A lone aspartate sits among lysines on a helical face of the target, a DUF2508 domain-containing protein from Shouchella. The binder is an antibody Fv, with its heavy and light chains each numbered sequentially. All structures and outcomes here are computed, and none has been tested by experiment.

Target: MLGFRKKGVLRKEEEAMLYEMLERQKESIDYQKKLLAHSVDPSEELVNQVKRAEALYSLLLREARVRHRRKQKGS

Starting design: VH: QVQLQQSGPRLVRPSQTLSLTCAISGDSVDIILAYWSWIRQSPSRGLEWLGRTYLRYRWRNDYAVSVKSRITVNPDTSRNQFTLQLNSVTPEDTALYYCARISLENLSGQFDYWGQGTLVTVSS VL: QSALTQPASVSGSPGQSITISCTGTSSDVDLFVFLTWYQQHPDKAPKVLLYYVSKRASGVSSRFSGSKSGNTASLTISGLQAEDQADYHCSSAVNSYTYVFGGGTKLTVL

The predicted pose of the binder on its target:
Amino acid sequence: MLGFRKKGVLRKEEEAMLYEMLERQKESIDYQKKLLAHSVDPSEELVNQVKRAEALYSLLLREARVRHRRKQKGS
Amino acid sequence: QVQLQQSGPRLVRPSQTLSLTCAISGDSVDIILAYWSWIRQSPSRGLEWLGRTYLRYRWRNDYAVSVKSRITVNPDTSRNQFTLQLNSVTPEDTALYYCARISLENLSGQFDYWGQGTLVTVSS
Amino acid sequence: QSALTQPASVSGSPGQSITISCTGTSSDVDLFVFLTWYQQHPDKAPKVLLYYVSKRASGVSSRFSGSKSGNTASLTISGLQAEDQADYHCSSAVNSYTYVFGGGTKLTVL
Repeated sequence: MLGFRKKGVLRKEEEAMLYEMLERQKESIDYQKKLLAHSVDPSEELVNQVKRAEALYSLLLREARVRHRRKQKGS
Repeated sequence: QVQLQQSGPRLVRPSQTLSLTCAISGDSVDIILAYWSWIRQSPSRGLEWLGRTYLRYRWRNDYAVSVKSRITVNPDTSRNQFTLQLNSVTPEDTALYYCARISLENLSGQFDYWGQGTLVTVSS
Repeated sequence: QSALTQPASVSGSPGQSITISCTGTSSDVDLFVFLTWYQQHPDKAPKVLLYYVSKRASGVSSRFSGSKSGNTASLTISGLQAEDQADYHCSSAVNSYTYVFGGGTKLTVL
């Protein structure tokens, strides 16, 4: 009983953290892309930073999608 | 395939509340990867984003400053739909209203699915 | 007043190339990071043509291309066809929570 309640609360907190990470990561990517747009000749480092940020975002999206599907089926 | 189907009255009197519904098929309104928006279109103003609802731990809303004091967008998970309520309408609220989706899977901020549109006339 | 300005109308003959402009306020380069072009036929909802200024949405003909210079984005349609007659809208995600649209351009194919 107690373990079931704690597990449910932890799962909701993990989902909330994931959603907040997605939003923060999107805002970071938006900012970095604006920096690229203001640059006449952006460095390879800045371009690669954006690519790495987008790759991380894609991984977070896949995790969010998996968790959402489990929630729908687990109900 | 995601489809958005709109419904609601087409004629509303001034000072009343405009209410529209957008039913979703092929997806769930409570998917965390989506923002569910209302957009309207008039000859004088073109396309105008009004607001959105989306799920982050609990349901959240963002509204355009121009309508913030009068607008409410609500999800209805039991019916897999979301609604627009716009209070205290005037003839300037006469427009073609669309519901639309943005997916977080695309970082561009594009509206990838649209409802069919509902022309709402605000007239005495 | 929209932050994005488009000409009200543009016309061209079949086979020609035409360009539709979308101009931001003088120094707002940020409007052209997340710029999307929509095509809207009469009595239909808008459909995405291009995003990120120049990337084509799935299934969009290579006749549609996009570019930017300074505070102006451009949609170019080459080999103009009758079915290209529609309204065209530019839009931008100003931040994570706000979207702006241009006033729209009616393209007439003569």

Problem: What happens when the starting design takes heavy Leu33 to Ser, heavy Glu105 to Val and light Asp30 to Tyr?

Solution: Predicted affinity decreases. The original residues respectively lie against target Leu61, form a salt bridge with target Arg65 and hydrogen-bond to target His38. The mutant cannot be placed reliably, and no single change can be blamed.

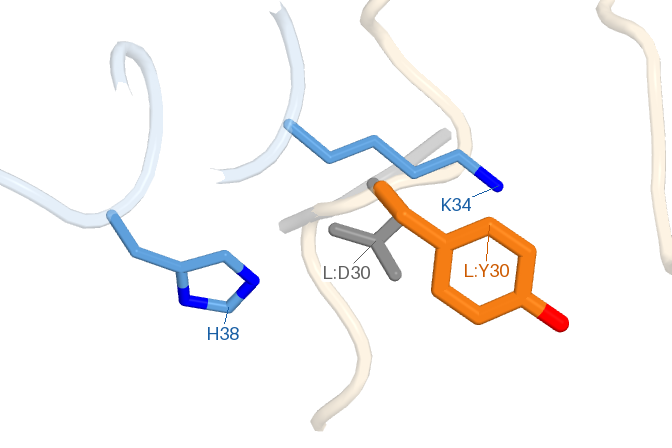
Light Asp30 to Tyr is overlaid on the earlier pose near target Lys34 and His38, with the old side chain gray, the new orange and target residues blue. In every panel, a dashed line is a polar contact in that particular model; the text goes by what most predictions agree on, which may be fewer bonds.

Problem: What about heavy Glu105 to Gln, light Val33 to Glu and light Tyr97 to Arg?

Solution: Predicted binding is weaker. Glutamine lacks the charge that pairs with target Arg65. The other changes replace a valine against target Lys33 and Lys34 and a tyrosine hydrogen-bonded to target Glu27. The new contacts are uncertain.

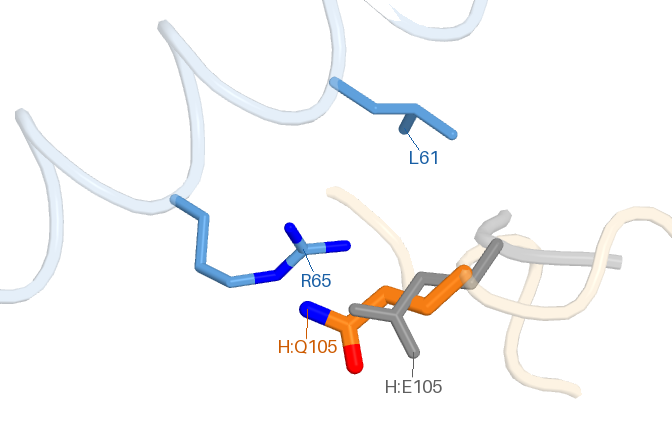
Heavy Glu105 to Gln is overlaid on the earlier pose beside target Leu61 and Arg65.

Problem: How do heavy Asp30 to Gln, light Val33 to Gln and light Tyr52 to Trp fare?

Solution: They lower predicted affinity. The aspartate only grazes target His68, whereas both original light residues contact target Lys33. Disturbing that lysine's surroundings may be costly, but there is no dependable pose to confirm it.

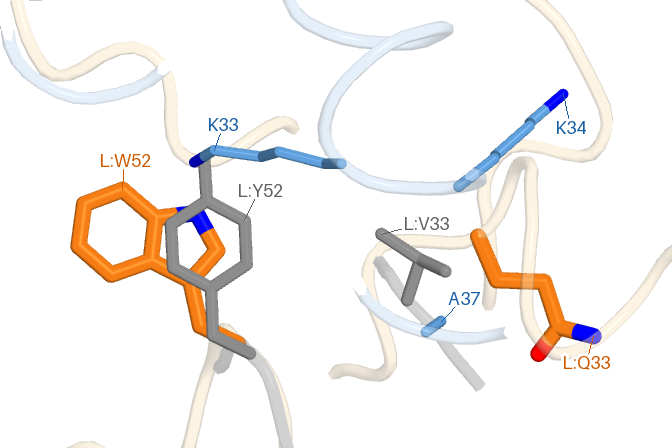
Light Val33 to Gln and Tyr52 to Trp are overlaid on the earlier pose near target Lys33, Lys34 and Ala37.

Problem: What does heavy Gly109 to His do alone?

Solution: Predicted affinity increases greatly, and this mutant becomes the running best. Glycine makes no steady contact, while histidine rests against target Asp30 and hydrogen-bonds to both it and target Lys26. Its ring can donate and accept hydrogen bonds, which plausibly suits this neighbouring acid and base.

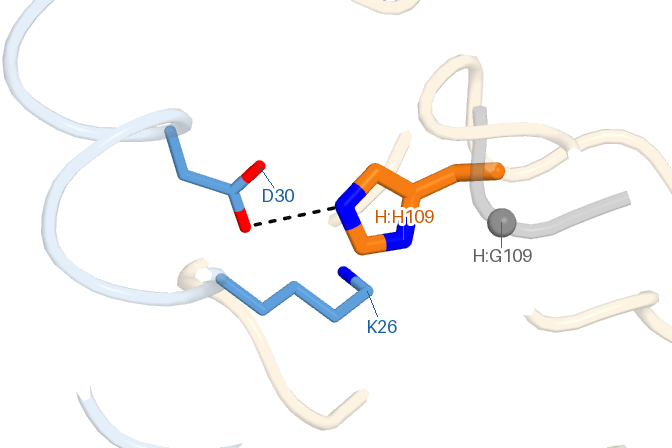
Heavy Gly109 to His is shown with target Lys26 and Asp30.

Problem: With heavy His109 carried forward, what follows from heavy Tyr35 to Lys, Arg56 to Asn and Ser108 to Gly?

Solution: Binding is predicted to be weaker. Lysine replaces tyrosine's hydrogen bond to target Glu23 with a salt bridge, but asparagine gives up arginine's bridge to that acid and only brushes target Tyr19. That loss may outweigh the gain. Heavy position 108 has no steady contact either way.

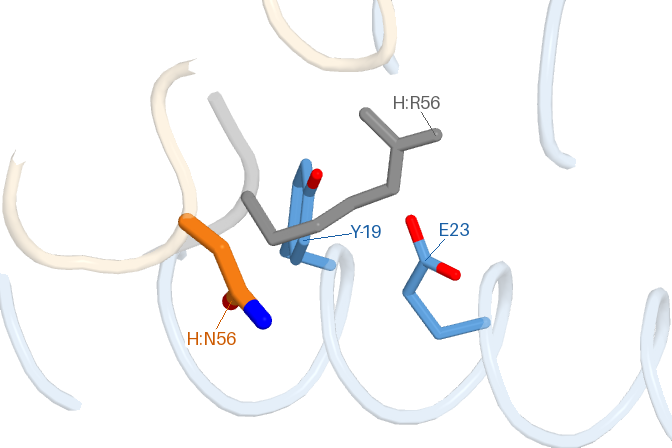
Heavy Arg56 to Asn is shown with target Tyr19 and Glu23.

Problem: How does heavy Arg56 to Phe compare with the running best?

Solution: Predicted affinity decreases. Phenylalanine lies against target Leu22 and Glu23 but cannot form a salt bridge, and heavy His109 loses its hydrogen bond to target Lys26. Nonpolar contact seems a poor substitute for charge here.

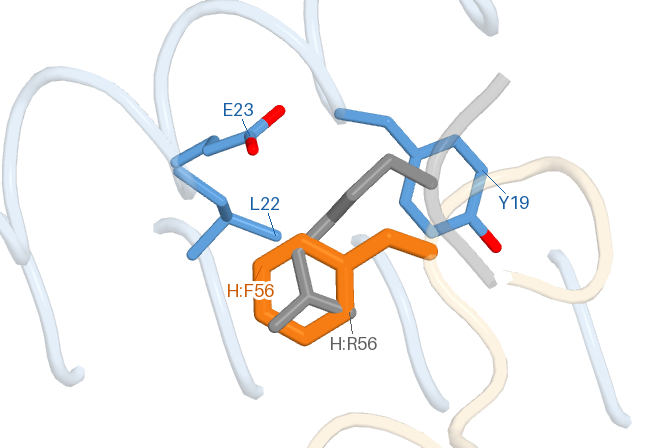
Heavy Arg56 to Phe appears beside target Tyr19, Leu22 and Glu23.

Problem: What comes of heavy Tyr35 to Arg, Tyr57 to Asp and Leu107 to Phe?

Solution: Predicted binding is much weaker. Arginine pairs with target Glu23, and phenylalanine keeps leucine's contacts with target Lys26, Ile29 and Tyr57 while reaching target Lys33 and Glu54. Aspartate largely loses tyrosine's contact with target Ala16. An acid near the target's glutamates, or an oversized ring, could be responsible, but the contacts do not settle it.

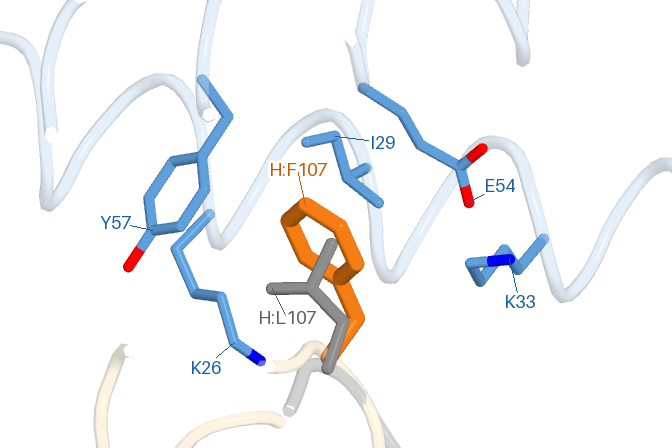
Heavy Leu107 to Phe is shown among target Lys26, Ile29, Lys33, Glu54 and Tyr57.

Problem: What is the effect of heavy His109 to Phe?

Solution: Predicted affinity decreases sharply, and the mutant has no reliable pose. Phenylalanine keeps a flat ring but cannot hydrogen-bond to target Lys26 or Asp30, suggesting that histidine's value lies in its polar nitrogens more than its bulk.

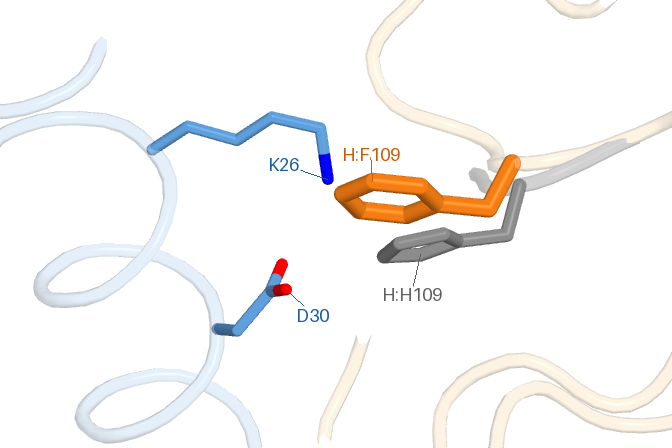
Heavy His109 to Phe is overlaid on the earlier pose beside target Lys26 and Asp30.

Problem: How does a mutant with heavy Arg56 to Tyr, light Asp30 to Gly and light Ala93 to Lys fare?

Solution: Its predicted binding is far weaker, and its pose shifts. Tyrosine trades the salt bridge for hydrogen bonds and packing around target Tyr19 and Glu23. Glycine loses the hydrogen bond to target His38, and lysine, replacing an alanine with no steady contact, brings a possibly repulsive charge near target Lys34.

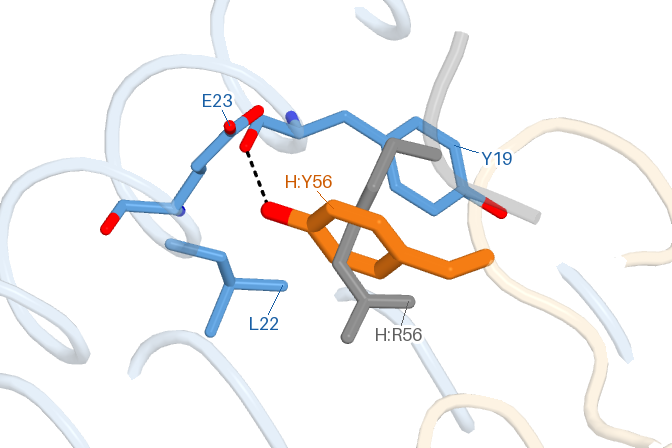
Heavy Arg56 to Tyr is shown with target Tyr19, Leu22 and Glu23.

Problem: What about heavy Leu104 to Phe, light Asp30 to Tyr and light Ser96 to Ile?

Solution: There is a large decrease in predicted affinity. In the running best, the leucine touches target Leu61 and its backbone hydrogen-bonds to target Tyr57, while the aspartate and serine hydrogen-bond to target His38 and Asp30, respectively. Bulkier replacements may disrupt this arrangement, though their placement is uncertain.

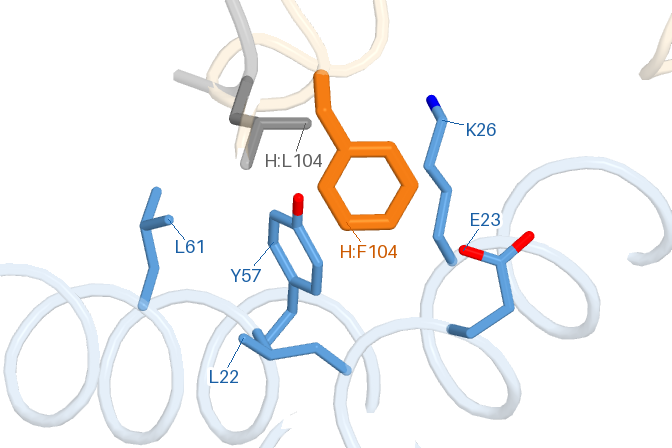
Heavy Leu104 to Phe appears with target Leu22, Glu23, Lys26, Tyr57 and Leu61.

Problem: What does heavy Arg56 to Tyr do by itself?

Solution: Predicted binding is weaker. Tyrosine leans on target Glu20 and Glu23 without balancing their charge, and heavy His109 loses its bond to target Lys26. The drop is smaller than in the earlier triple mutant containing this change, suggesting that its light changes add a cost.

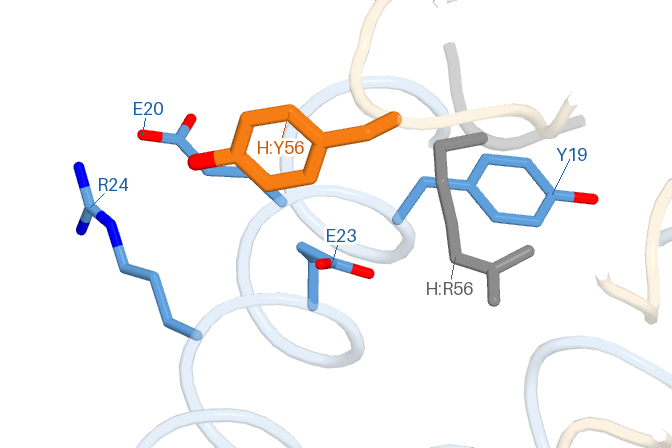
Heavy Arg56 to Tyr is shown near target Tyr19, Glu20, Glu23 and Arg24.

Problem: What follows from heavy Val29 to Ser, Asp30 to Glu and Tyr35 to Arg?

Solution: Predicted affinity increases, and all three changes enter the running best. Serine, like valine, makes no steady contact, and glutamate keeps aspartate's contact with target His68. Heavy Arg35 forms a salt bridge with target Glu23, despite lying near the positive target Lys26, while heavy Arg56 switches its bridging to target Glu20 and Glu27. Broader pairing with this acidic strip may explain the gain, but no change is isolated.

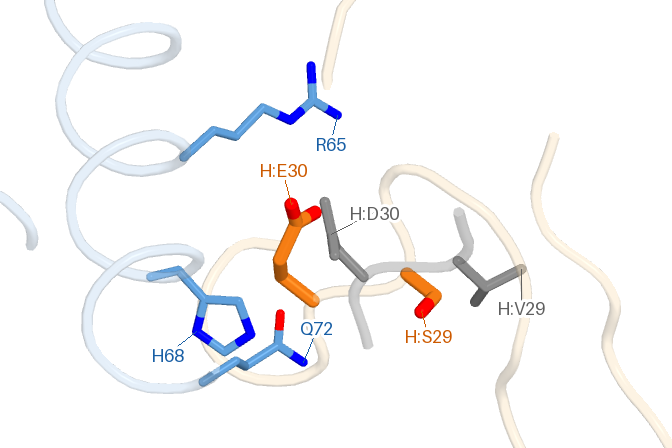
Heavy Asp30 to Glu and Val29 to Ser appear with target Arg65, His68 and Gln72.

Problem: On this background, how do heavy Tyr57 to Met, heavy Glu105 to Pro and light Asp30 to Glu fare?

Solution: Predicted binding is much weaker, with no trustworthy pose. The tyrosine normally contacts target Glu20, and the two original acids pair with target Arg65 and Lys34. Proline removes a charge and constrains the loop backbone, making it a plausible but unproven cause.

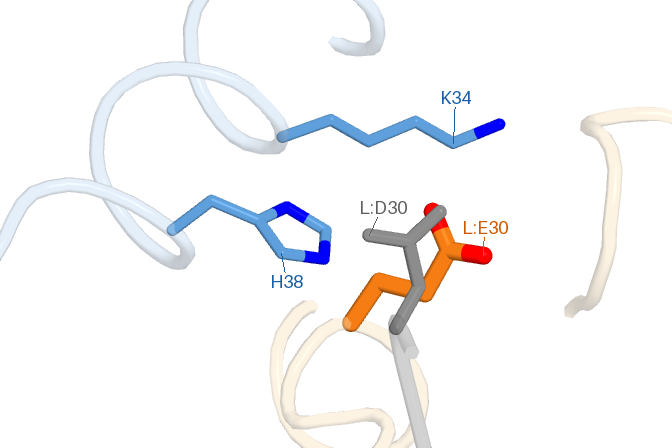
Light Asp30 to Glu is shown with target Lys34 and His38.

Problem: What happens with heavy Leu33 to Asp, Arg35 to Tyr and Arg56 to Ile?

Solution: Predicted affinity decreases steeply. The changes remove both arginines serving target Glu20, Glu23 and Glu27 and put an acid where leucine meets target Tyr19. Lost charge pairing is a likely reason, although the new contacts cannot be assigned.

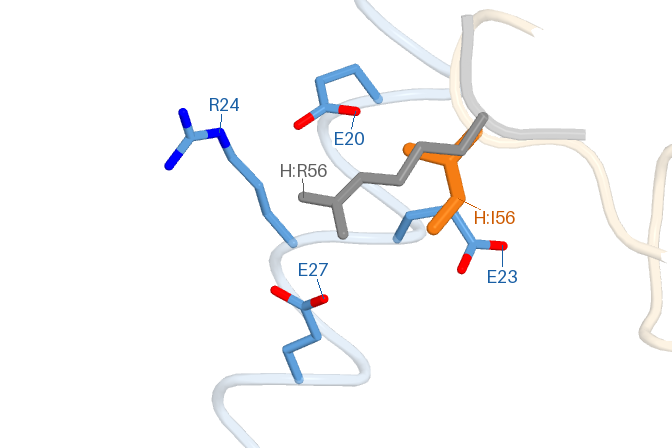
Heavy Arg56 to Ile is overlaid on the earlier pose near target Glu20, Glu23, Arg24 and Glu27.

Problem: What is the effect of light Phe34 to Leu?

Solution: Binding is predicted to be far weaker. Phenylalanine spans target Asp30, Lys33 and Lys34, and its broad face may support the lysines' hydrocarbon stems in a way that branched leucine cannot. The mutant's pose is unresolved.

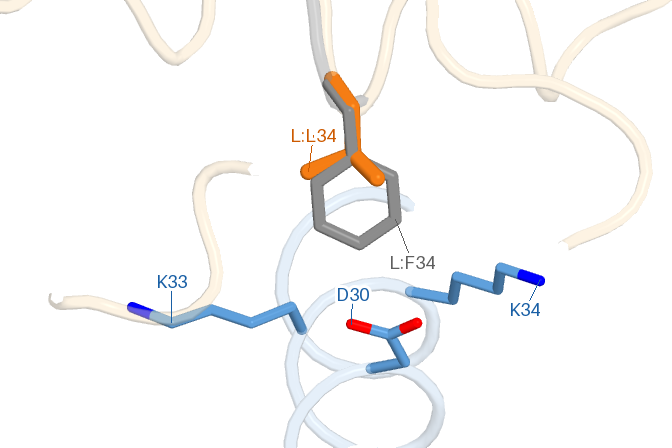
Light Phe34 to Leu is overlaid on the earlier pose beside target Asp30, Lys33 and Lys34.

Problem: How does heavy Tyr54 to Thr compare?

Solution: Predicted affinity is about the same, and the change is not kept. Threonine loses tyrosine's contact with target Glu23. That contact may be dispensable, or offset by gains such as a hydrogen bond from light Tyr97 to target Glu27.

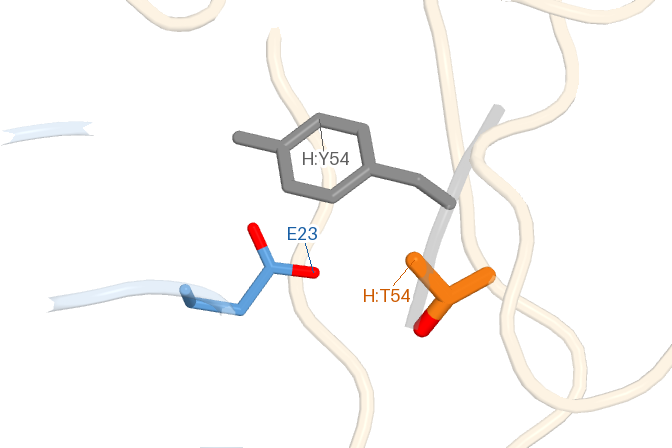
Heavy Tyr54 to Thr is shown with target Glu23.

Problem: What does heavy Leu107 to Val do?

Solution: Predicted binding is essentially unchanged, so leucine stays. Valine still meets target Lys26 and Ile29 but no longer reaches target Tyr57, suggesting that a smaller aliphatic side chain suffices.

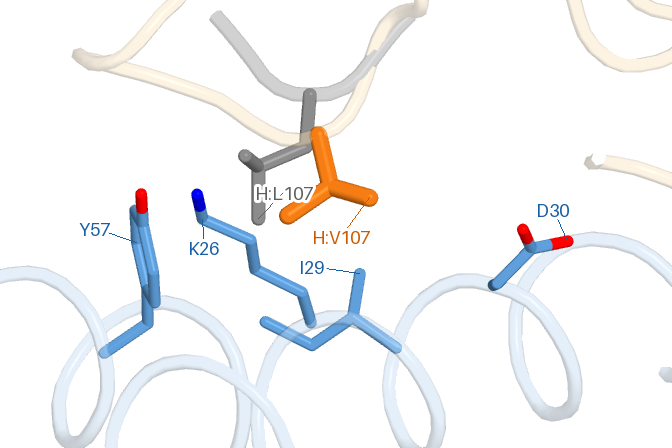
Heavy Leu107 to Val appears with target Lys26, Ile29, Asp30 and Tyr57.

The best design overall carries heavy Val29 to Ser, Asp30 to Glu, Tyr35 to Arg and Gly109 to His. Its predicted binding is far stronger than the starting design's, and its interface is modelled with moderate confidence.

Final design: VH: QVQLQQSGPRLVRPSQTLSLTCAISGDSSEIILARWSWIRQSPSRGLEWLGRTYLRYRWRNDYAVSVKSRITVNPDTSRNQFTLQLNSVTPEDTALYYCARISLENLSHQFDYWGQGTLVTVSS VL: QSALTQPASVSGSPGQSITISCTGTSSDVDLFVFLTWYQQHPDKAPKVLLYYVSKRASGVSSRFSGSKSGNTASLTISGLQAEDQADYHCSSAVNSYTYVFGGGTKLTVL

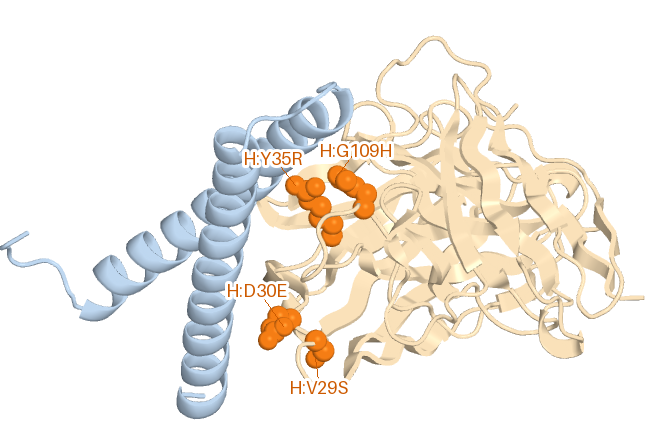
The final complex shows the target in pale blue and the binder in pale orange, with side chains that differ from the start as orange spheres.

The predictions favor a binder that surrounds target Asp30 and its neighbouring lysines with a hydrogen-bonding histidine at heavy 109 and an aromatic phenylalanine at light 34. They also favor arginine at heavy 56, facing the strip of target Glu20, Glu23 and Glu27. Single changes support all three choices. Evidence from combined changes is less direct, but points to arginine at heavy 35, glutamate at heavy 105 for target Arg65, and aspartate at light 30 for target Lys34 and His38.

Heavy 107 accepts leucine or valine, and heavy 54 can do without its ring. The predictions argue against a nonpolar ring at heavy 109, leucine at light 34, neutral replacements at heavy 56 and, more tentatively, added positive charge beside target Lys34.